Substitutions in a nanobody modelled against a glutaredoxin

Target, glutaredoxin from Desulfomonile tiedjei: MTYLFTKAGCGKCEWVKSHVDLNSVKDLTVLQLDQENTEALALLAYYECVSLSEKQLPILVSESDEVITGAGHIRKYLESNCKEN

Starting nanobody (VHH): QVQLQESGGGLVQAGGSLRLSCAASGQDLSLYFTGWFRQAPGKEREFVALINWKKNKDYYADSVQGRFTISRDNAETTVYLQMNSLKPEDTAVYYCAAHDMEHKKKSHFYIYWGQGTQVTVSS

Predicted structure:
């Protein structure tokens, strides 16, 4: 499972969503940190990204637990991990 | 199903200590993490500390680092939070949470929460 952590009002999050068809990405779950999403918070803590998320969004965590930041880097990762066929 | 029950909350003066317990019960307690989160009135829930069972590592929020210690008793499937040098800012409801390893379906619904225990730190 790949996780993409986002928040409302995050311009870089919106930029990624507008440049990648997220439904085409293999094994992706988008987690919004807004509106007391306690499940997203718990996963964010498990991946040790709580402090990072206060400074940088979006954050991608790959299936191999690699943390990727930067909208451009995230876009490239998502484009390279689209569903086959 | 995993059920989590917190205990050990109460009223304490600033500078004091408390020890919280989280008792986990259920069939097949295979977890990725067990941890503590807290929520003060009018604030969003925040991370406090967790044990990552997969990595065998403990992680702490910056605000509690050096004051709080998370530990476990595997024989009883209980996780503890030792809270020292308590401050009024630590006043909150403390929630235990666990991440279940039953993740054959790619879903974040495997997070279980306790009902919470109140910690109040008076000045």
């Amino acid at each position: 499972m790949t996780y993409l952590f986002t928040k409302a009002g995050c311009g870089k999050c919106e930029w990624v969503k507008s440049h990648v068809d997220l439904n085409s990405v293999k094994d992706l779950t988008v987690l919004q940190l807004d509106q007391e999403n306690t499940e997203a918070l718990a996963l964010l803590a498990y991946y040790e990204c709580v402090s990072l998320s206060e400074k940088q969004l979006p954050i991608l965590v790959s299936e191999s637990d690699e943390v990727i930041t930067g909208a451009g880097h995230i876009r490239k990762y998502l484009e390279s991990n689209c569903k086959e066929n | 199903q995993v059920q989590l029950q917190e205990s050990g909350g109460g009223l304490v003066q600033a500078g004091g200590s408390l020890r919280l317990s989280c008792a986990a019960s259920g069939q097949d307690l295979s977890l990725y993490f067990t941890g503590w989160f807290r929520q003060a009135p009018g604030k969003e829930r925040e991370f406090v500390a967790l044990i990552n069972w997969k990595k065998n590592k403990d992680y702490y929020a910056d605000s509690v680092q050096g004051r709080f210690t998370i530990s476990r008793d595997n024989a009883e499937t209980t996780v503890y939070l030792q809270m020292n040098s308590l401050k009024p800012e630590d006043t909150a409801v403390y929630y235990c949470a666990a991440h279940d390893m039953e993740h054959k379906k790619k879903s974040h619904f495997y997070i279980y929460w306790g009902q919470g225990t109140q910690v109040t730190v008076s000045s």

The site centers on a helical stretch of the target, from Thr38 to Ser51. The nanobody's framework meets it with Phe37, Arg45, Phe47 and Trp113, while CDR1 Phe33 rests on target Ala42 and Tyr46, and CDR3 His99 and Ile111 cover target Glu39, Ala42 and Leu43. Numbering is sequential along each chain, not by an antibody scheme.

All structures and outcomes here are computed predictions, untested by experiment. Each mutant is made from and compared with the reference, the best design up to that point.

1. With phenylalanine 33 to histidine in CDR1 and serine 107 to proline in CDR3, predicted binding is sharply reduced. Phe33 lies against target Ala42 and Tyr46, and Ser107 has no steady contact, but the mutant cannot be placed reliably on the target. Proline may constrain the loop, although the two effects cannot be separated. The starting design remains the reference.

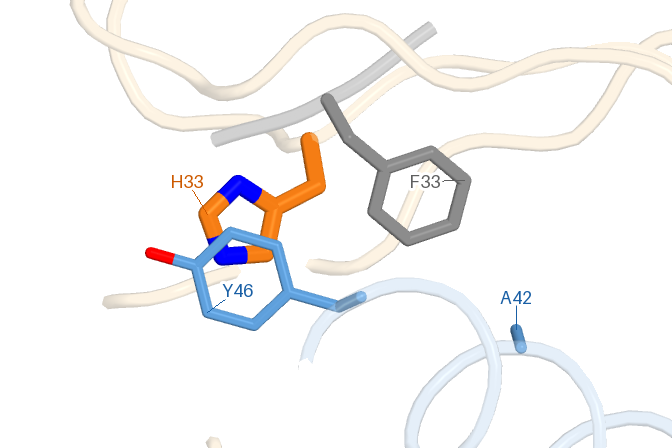
Phenylalanine 33 to histidine near target Ala42 and Tyr46, with the old side chain gray, the new one orange and target residues blue. Here and below, any dashes link polar atoms that lie close in one sampled model; the text counts only contacts that most of the models share.

2. Histidine 99 to isoleucine and histidine 108 to glycine, both in CDR3, make the modelled interaction stronger. Position 99 shifts from target Leu43 to Ala42, a nonpolar partner suited to isoleucine. Position 108 trades a marginal contact with target Glu39 for one with Tyr3, and neighboring Ser107 gains a backbone hydrogen bond to Tyr3, perhaps through glycine's flexibility. The pair succeeds despite some lost packing by binder Tyr32, Phe33 and Leu50, and this mutant becomes the reference.

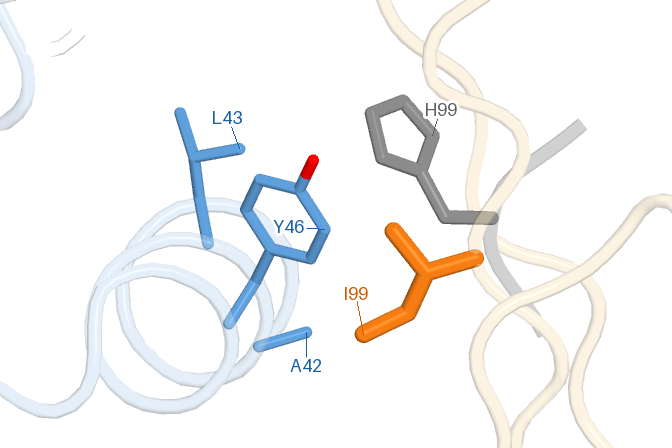
Histidine 99 to isoleucine, with target Ala42, Leu43 and Tyr46.

3. Predicted affinity decreases with methionine 101 to isoleucine and serine 107 to asparagine in CDR3. Met101 reaches target Leu43 and Tyr46, whereas the shorter, branched isoleucine keeps only Tyr46. Asn107 loses the backbone hydrogen bond to target Tyr3 and merely grazes Thr29. Either loss could be responsible, and neither substitution is kept.

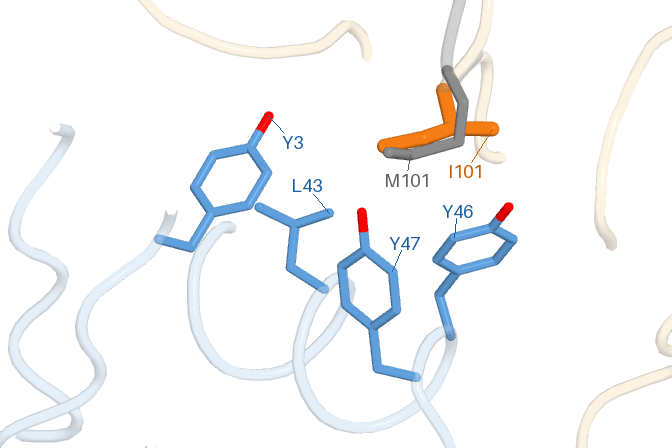
Methionine 101 to isoleucine, with target Tyr3, Leu43, Tyr46 and Tyr47.

4. Aspartate 100 to arginine in CDR3 leaves predicted binding essentially unchanged. Neither side chain engages the target steadily, which probably explains why reversing the charge matters so little. Binder Met101 gains packing on target Tyr3, but the reference stands.

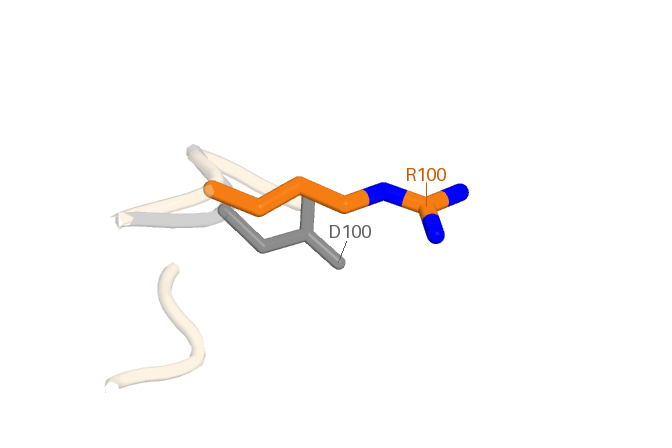
Aspartate 100 to arginine, with no target residue near enough to draw.

5. Combining asparagine 52 to tyrosine in CDR2 with methionine 101 to valine in CDR3 is computed to be highly unfavorable. In the reference, Asn52 hydrogen-bonds to target Glu48 and Met101 lies on Leu43 and Tyr46; the mutant has no dependable docked arrangement. Tyrosine may be too bulky and valine too short, but neither is tested alone. Both are discarded.

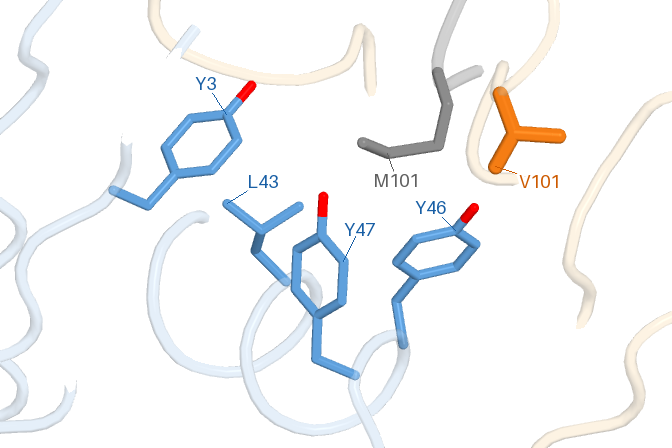
Methionine 101 to valine, with the mutant laid onto the earlier design's pose beside target Tyr3, Leu43, Tyr46 and Tyr47.

6. The modelled interaction gets weaker with glycine 108 to alanine in CDR3. The glancing contact with target Tyr3 disappears, as does the backbone hydrogen bond from Ser107. New hydrogen bonds from binder Tyr59, Asp62 and Lys104, to target Glu48, Ser51 and Tyr47 respectively, do not compensate. The loop probably needs glycine's small size or backbone freedom to approach Tyr3, and Gly108 stays.

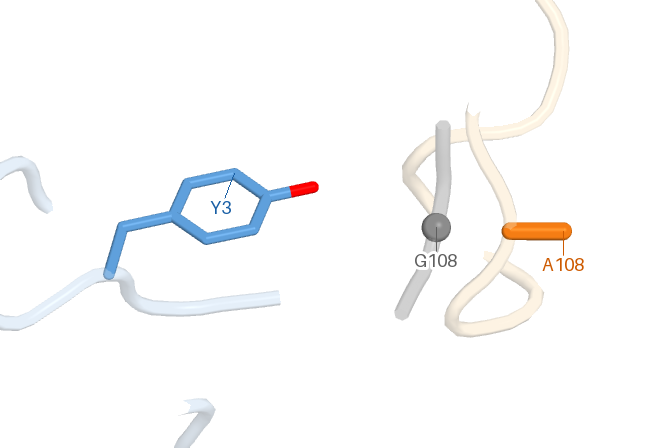
Glycine 108 to alanine, with target Tyr3.

7. For phenylalanine 33 to lysine in CDR1, predicted binding is improved. Lysine preserves the packing on target Tyr46 and adds a hydrogen bond to that residue's backbone, while binder Met101 gains contact with target Tyr3. A long aliphatic chain with an amino tip apparently serves both purposes, where phenylalanine can only pack. This mutant is the new reference.

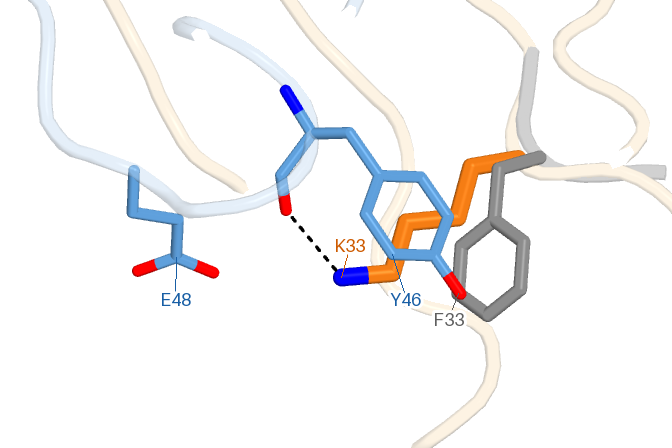
Phenylalanine 33 to lysine, with target Tyr46 and Glu48.

8. Lysine 106 to proline in CDR3 is computed to be about neutral. Both residues only brush target Met1, so this peripheral position seems to tolerate a stiffer backbone and the loss of charge. The substitution is not carried forward.

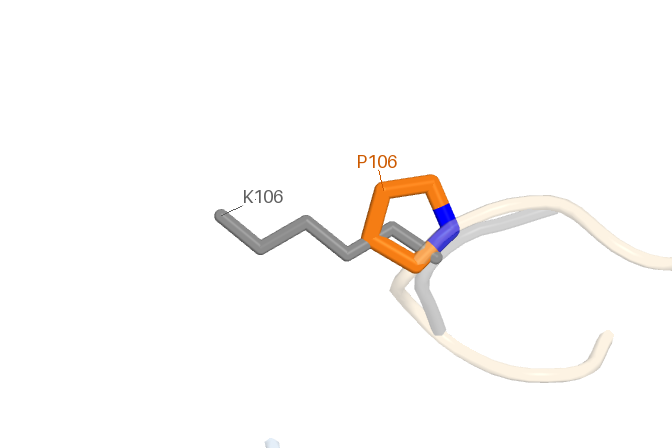
Lysine 106 to proline, with no target residue within drawing range.

9. Predicted affinity holds roughly steady with tyrosine 59 to glutamine in CDR2 and serine 107 to glutamine in CDR3. Tyr59 packs against target Ala45, Glu48 and Val50 and hydrogen-bonds to the backbone of the latter two; glutamine retains only the packing on Glu48. Gln107 keeps the backbone bond to target Tyr3, and binder Leu50 gains packing on Ala45, possibly offsetting the losses. The reference is retained.

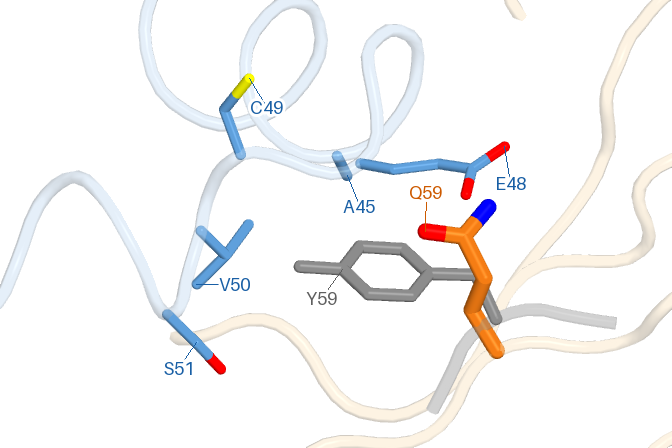
Tyrosine 59 to glutamine, with target Ala45, Glu48, Cys49, Val50 and Ser51.

10. Histidine 103 to arginine together with isoleucine 111 to leucine, both in CDR3, reduces predicted binding. Arg103 forms a salt bridge with target Asp65 where histidine had no steady partner, and Leu111 still covers target Glu39 and Ala42. Binder Tyr59 gains a bond to the target Ser51 backbone but leaves Ala45, and Phe109 leaves target Leu31. The lost packing may outweigh the polar gains, though which substitution causes it is unclear. Neither is adopted.

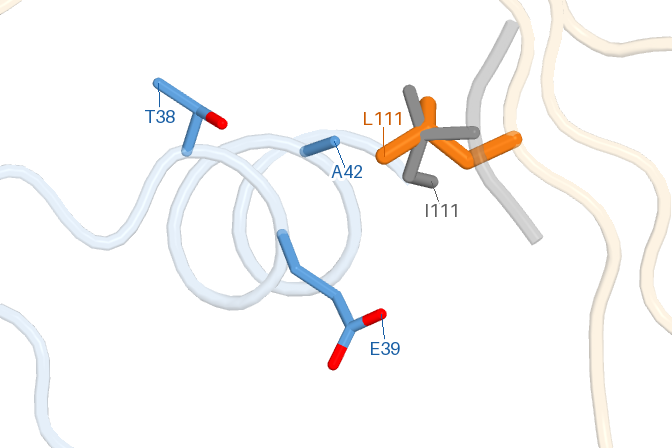
Isoleucine 111 to leucine, with target Thr38, Glu39 and Ala42.

11. Aspartate 100 to arginine, now in the Lys33 background, produces no appreciable change in the modelled interaction. Position 100 again has no steady partner. Binder Met101 loses packing on target Tyr3 and Leu43, and Phe109 on Leu31, without evident cost, so individual contacts do not fully explain the outcomes. Asp100 remains.

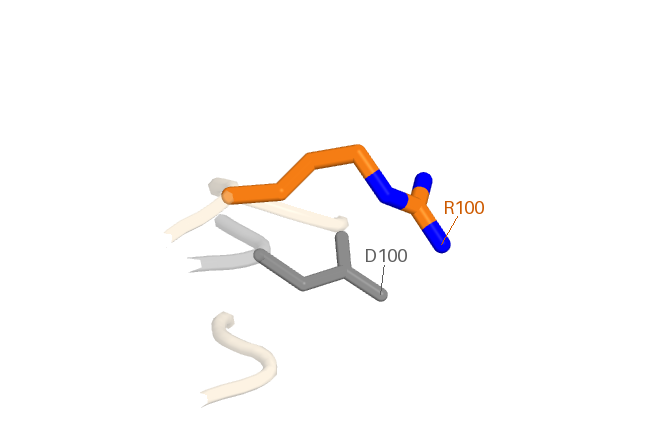
Aspartate 100 to arginine, with no target residue close enough to show.

12. With lysine 55 to serine in CDR2, predicted binding is about the same. Neither residue makes a lasting target contact. Nearby binder Lys57 acquires a salt bridge to target Glu48 with no clear benefit, and the reference is unchanged.

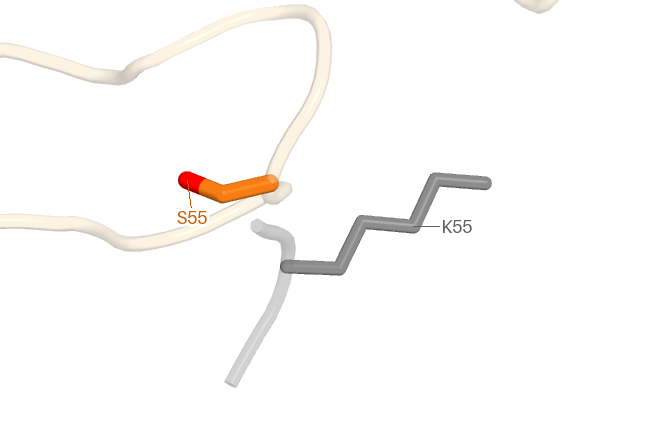
Lysine 55 to serine, with the old binder laid onto the new pose and no target residue near enough to draw.

13. Serine 107 to leucine plus phenylalanine 109 to isoleucine in CDR3 is computed to be unfavorable. Leu107 gives up the backbone hydrogen bond to target Tyr3 for a faint contact with Met1. Phe109 spans target Tyr3, Leu31, Glu39 and Leu43, but the smaller isoleucine misses Leu31. Either change could loosen the loop's hold, and a new salt bridge from binder Lys104 to target Asp65 does not rescue it. The mutant is set aside.

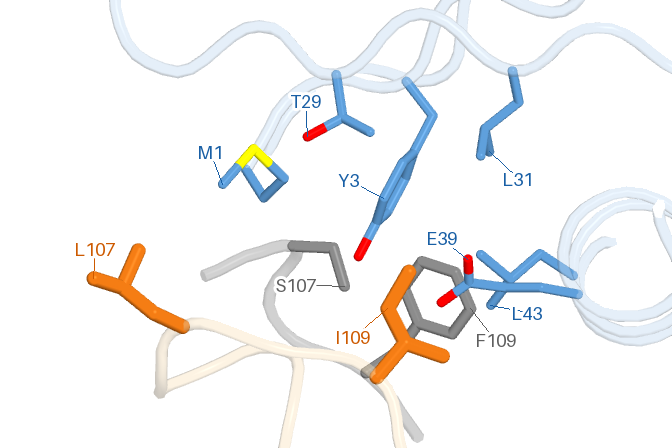
Phenylalanine 109 to isoleucine and serine 107 to leucine, with target Met1, Tyr3, Thr29, Leu31, Glu39 and Leu43.

14. Predicted affinity decreases steeply for isoleucine 111 to glutamate in CDR3. The side chain still sits on target Glu39 and Ala42, but now brings a negative charge close to that of Glu39. Repulsion probably disturbs the wider interface: binder Phe37, Tyr59 and Phe109 lose packing on target Ala42, Ala45 and Tyr3 respectively, although Tyr59 gains a bond to the Ser51 backbone. Ile111 is kept.

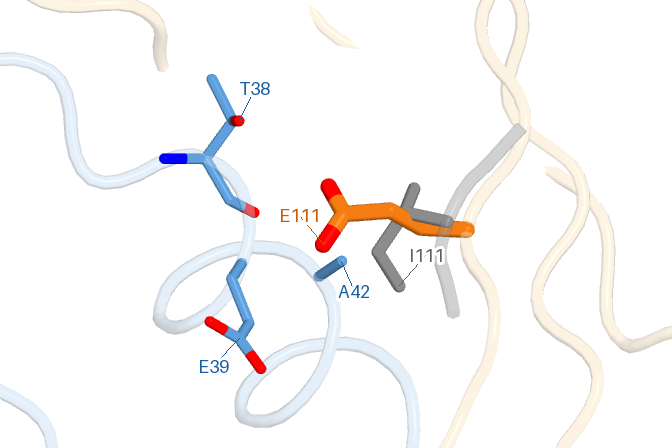
Isoleucine 111 to glutamate, with target Thr38, Glu39 and Ala42.

15. Leucine 50 to methionine in CDR2 leaves the modelled interaction about as strong as before. Leucine only skims target Ala45 and Tyr46, whereas the longer methionine settles on Ala45. Binder Lys33 also forms a salt bridge with target Glu48, and Tyr59 bonds to the Ser51 backbone. Why these additions bring no gain is not apparent, and the reference stands.

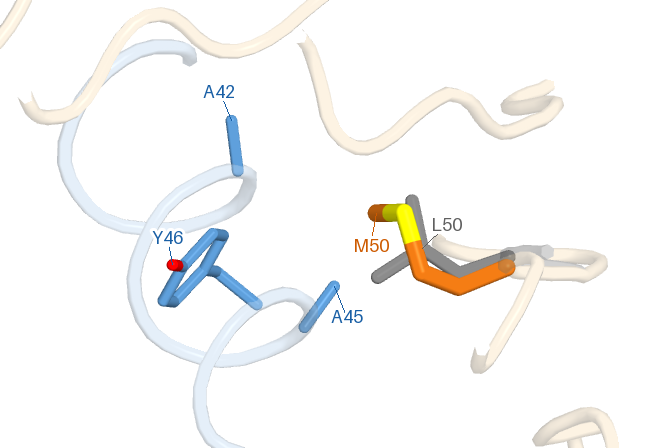
Leucine 50 to methionine, with target Ala42, Ala45 and Tyr46.

16. After lysine 105 to asparagine in CDR3, predicted binding is effectively unchanged. Lysine's fleeting contact with target Glu39 is lost, suggesting that it contributes little despite the opposite charges. The substitution is not retained.

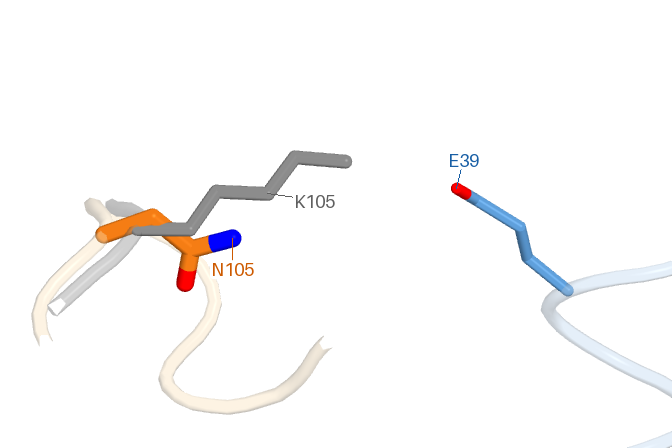
Lysine 105 to asparagine, with target Glu39.

The best design overall is mutant 7, carrying phenylalanine 33 to lysine, histidine 99 to isoleucine and histidine 108 to glycine. Its interface is modelled with confidence, and its predicted binding is greatly improved over the start.

Final nanobody: QVQLQESGGGLVQAGGSLRLSCAASGQDLSLYKTGWFRQAPGKEREFVALINWKKNKDYYADSVQGRFTISRDNAETTVYLQMNSLKPEDTAVYYCAAIDMEHKKKSGFYIYWGQGTQVTVSS

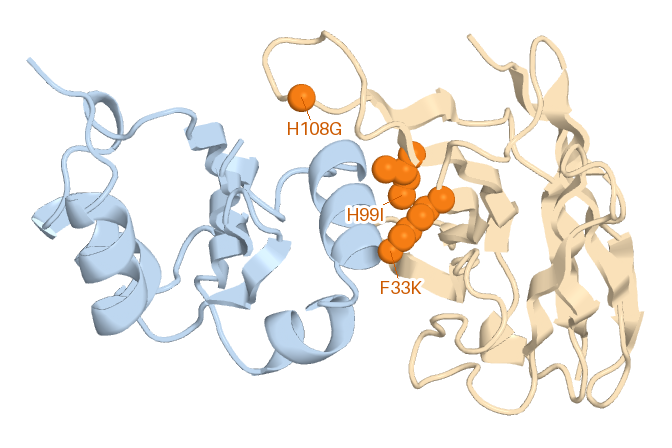
The final complex, with the target pale blue, the binder pale orange and side chains that differ from the start as orange spheres.

The predictions favor a largely nonpolar surface against the target's helical face. Binder Phe37, Arg45, Phe47 and Trp113, none of them varied here, pack along target Thr38, Leu41, Ala42, Ala45 and Val50. In CDR3, the favored arrangement has isoleucines at 99 and 111 around target Ala42, a long, flexible Met101 over Leu43 and Tyr46, and an aromatic Phe109 reaching Tyr3 and Leu31, although the evidence for 99, 101 and 109 comes from paired substitutions. Lysine at 33 both packs on target Tyr46 and bonds to its backbone, and glycine at 108 appears to let residue 107 bond to target Tyr3.

The clearest things to avoid are a negative charge at 111, beside target Glu39, and even a small side chain at 108. Shorter, branched residues at 101 and 109 are also suspect. The substitutions tried at 50, 55, 100, 105 and 106 make little predicted difference, and no mutant that adds a salt bridge to target Glu48 or Asp65 improves predicted binding.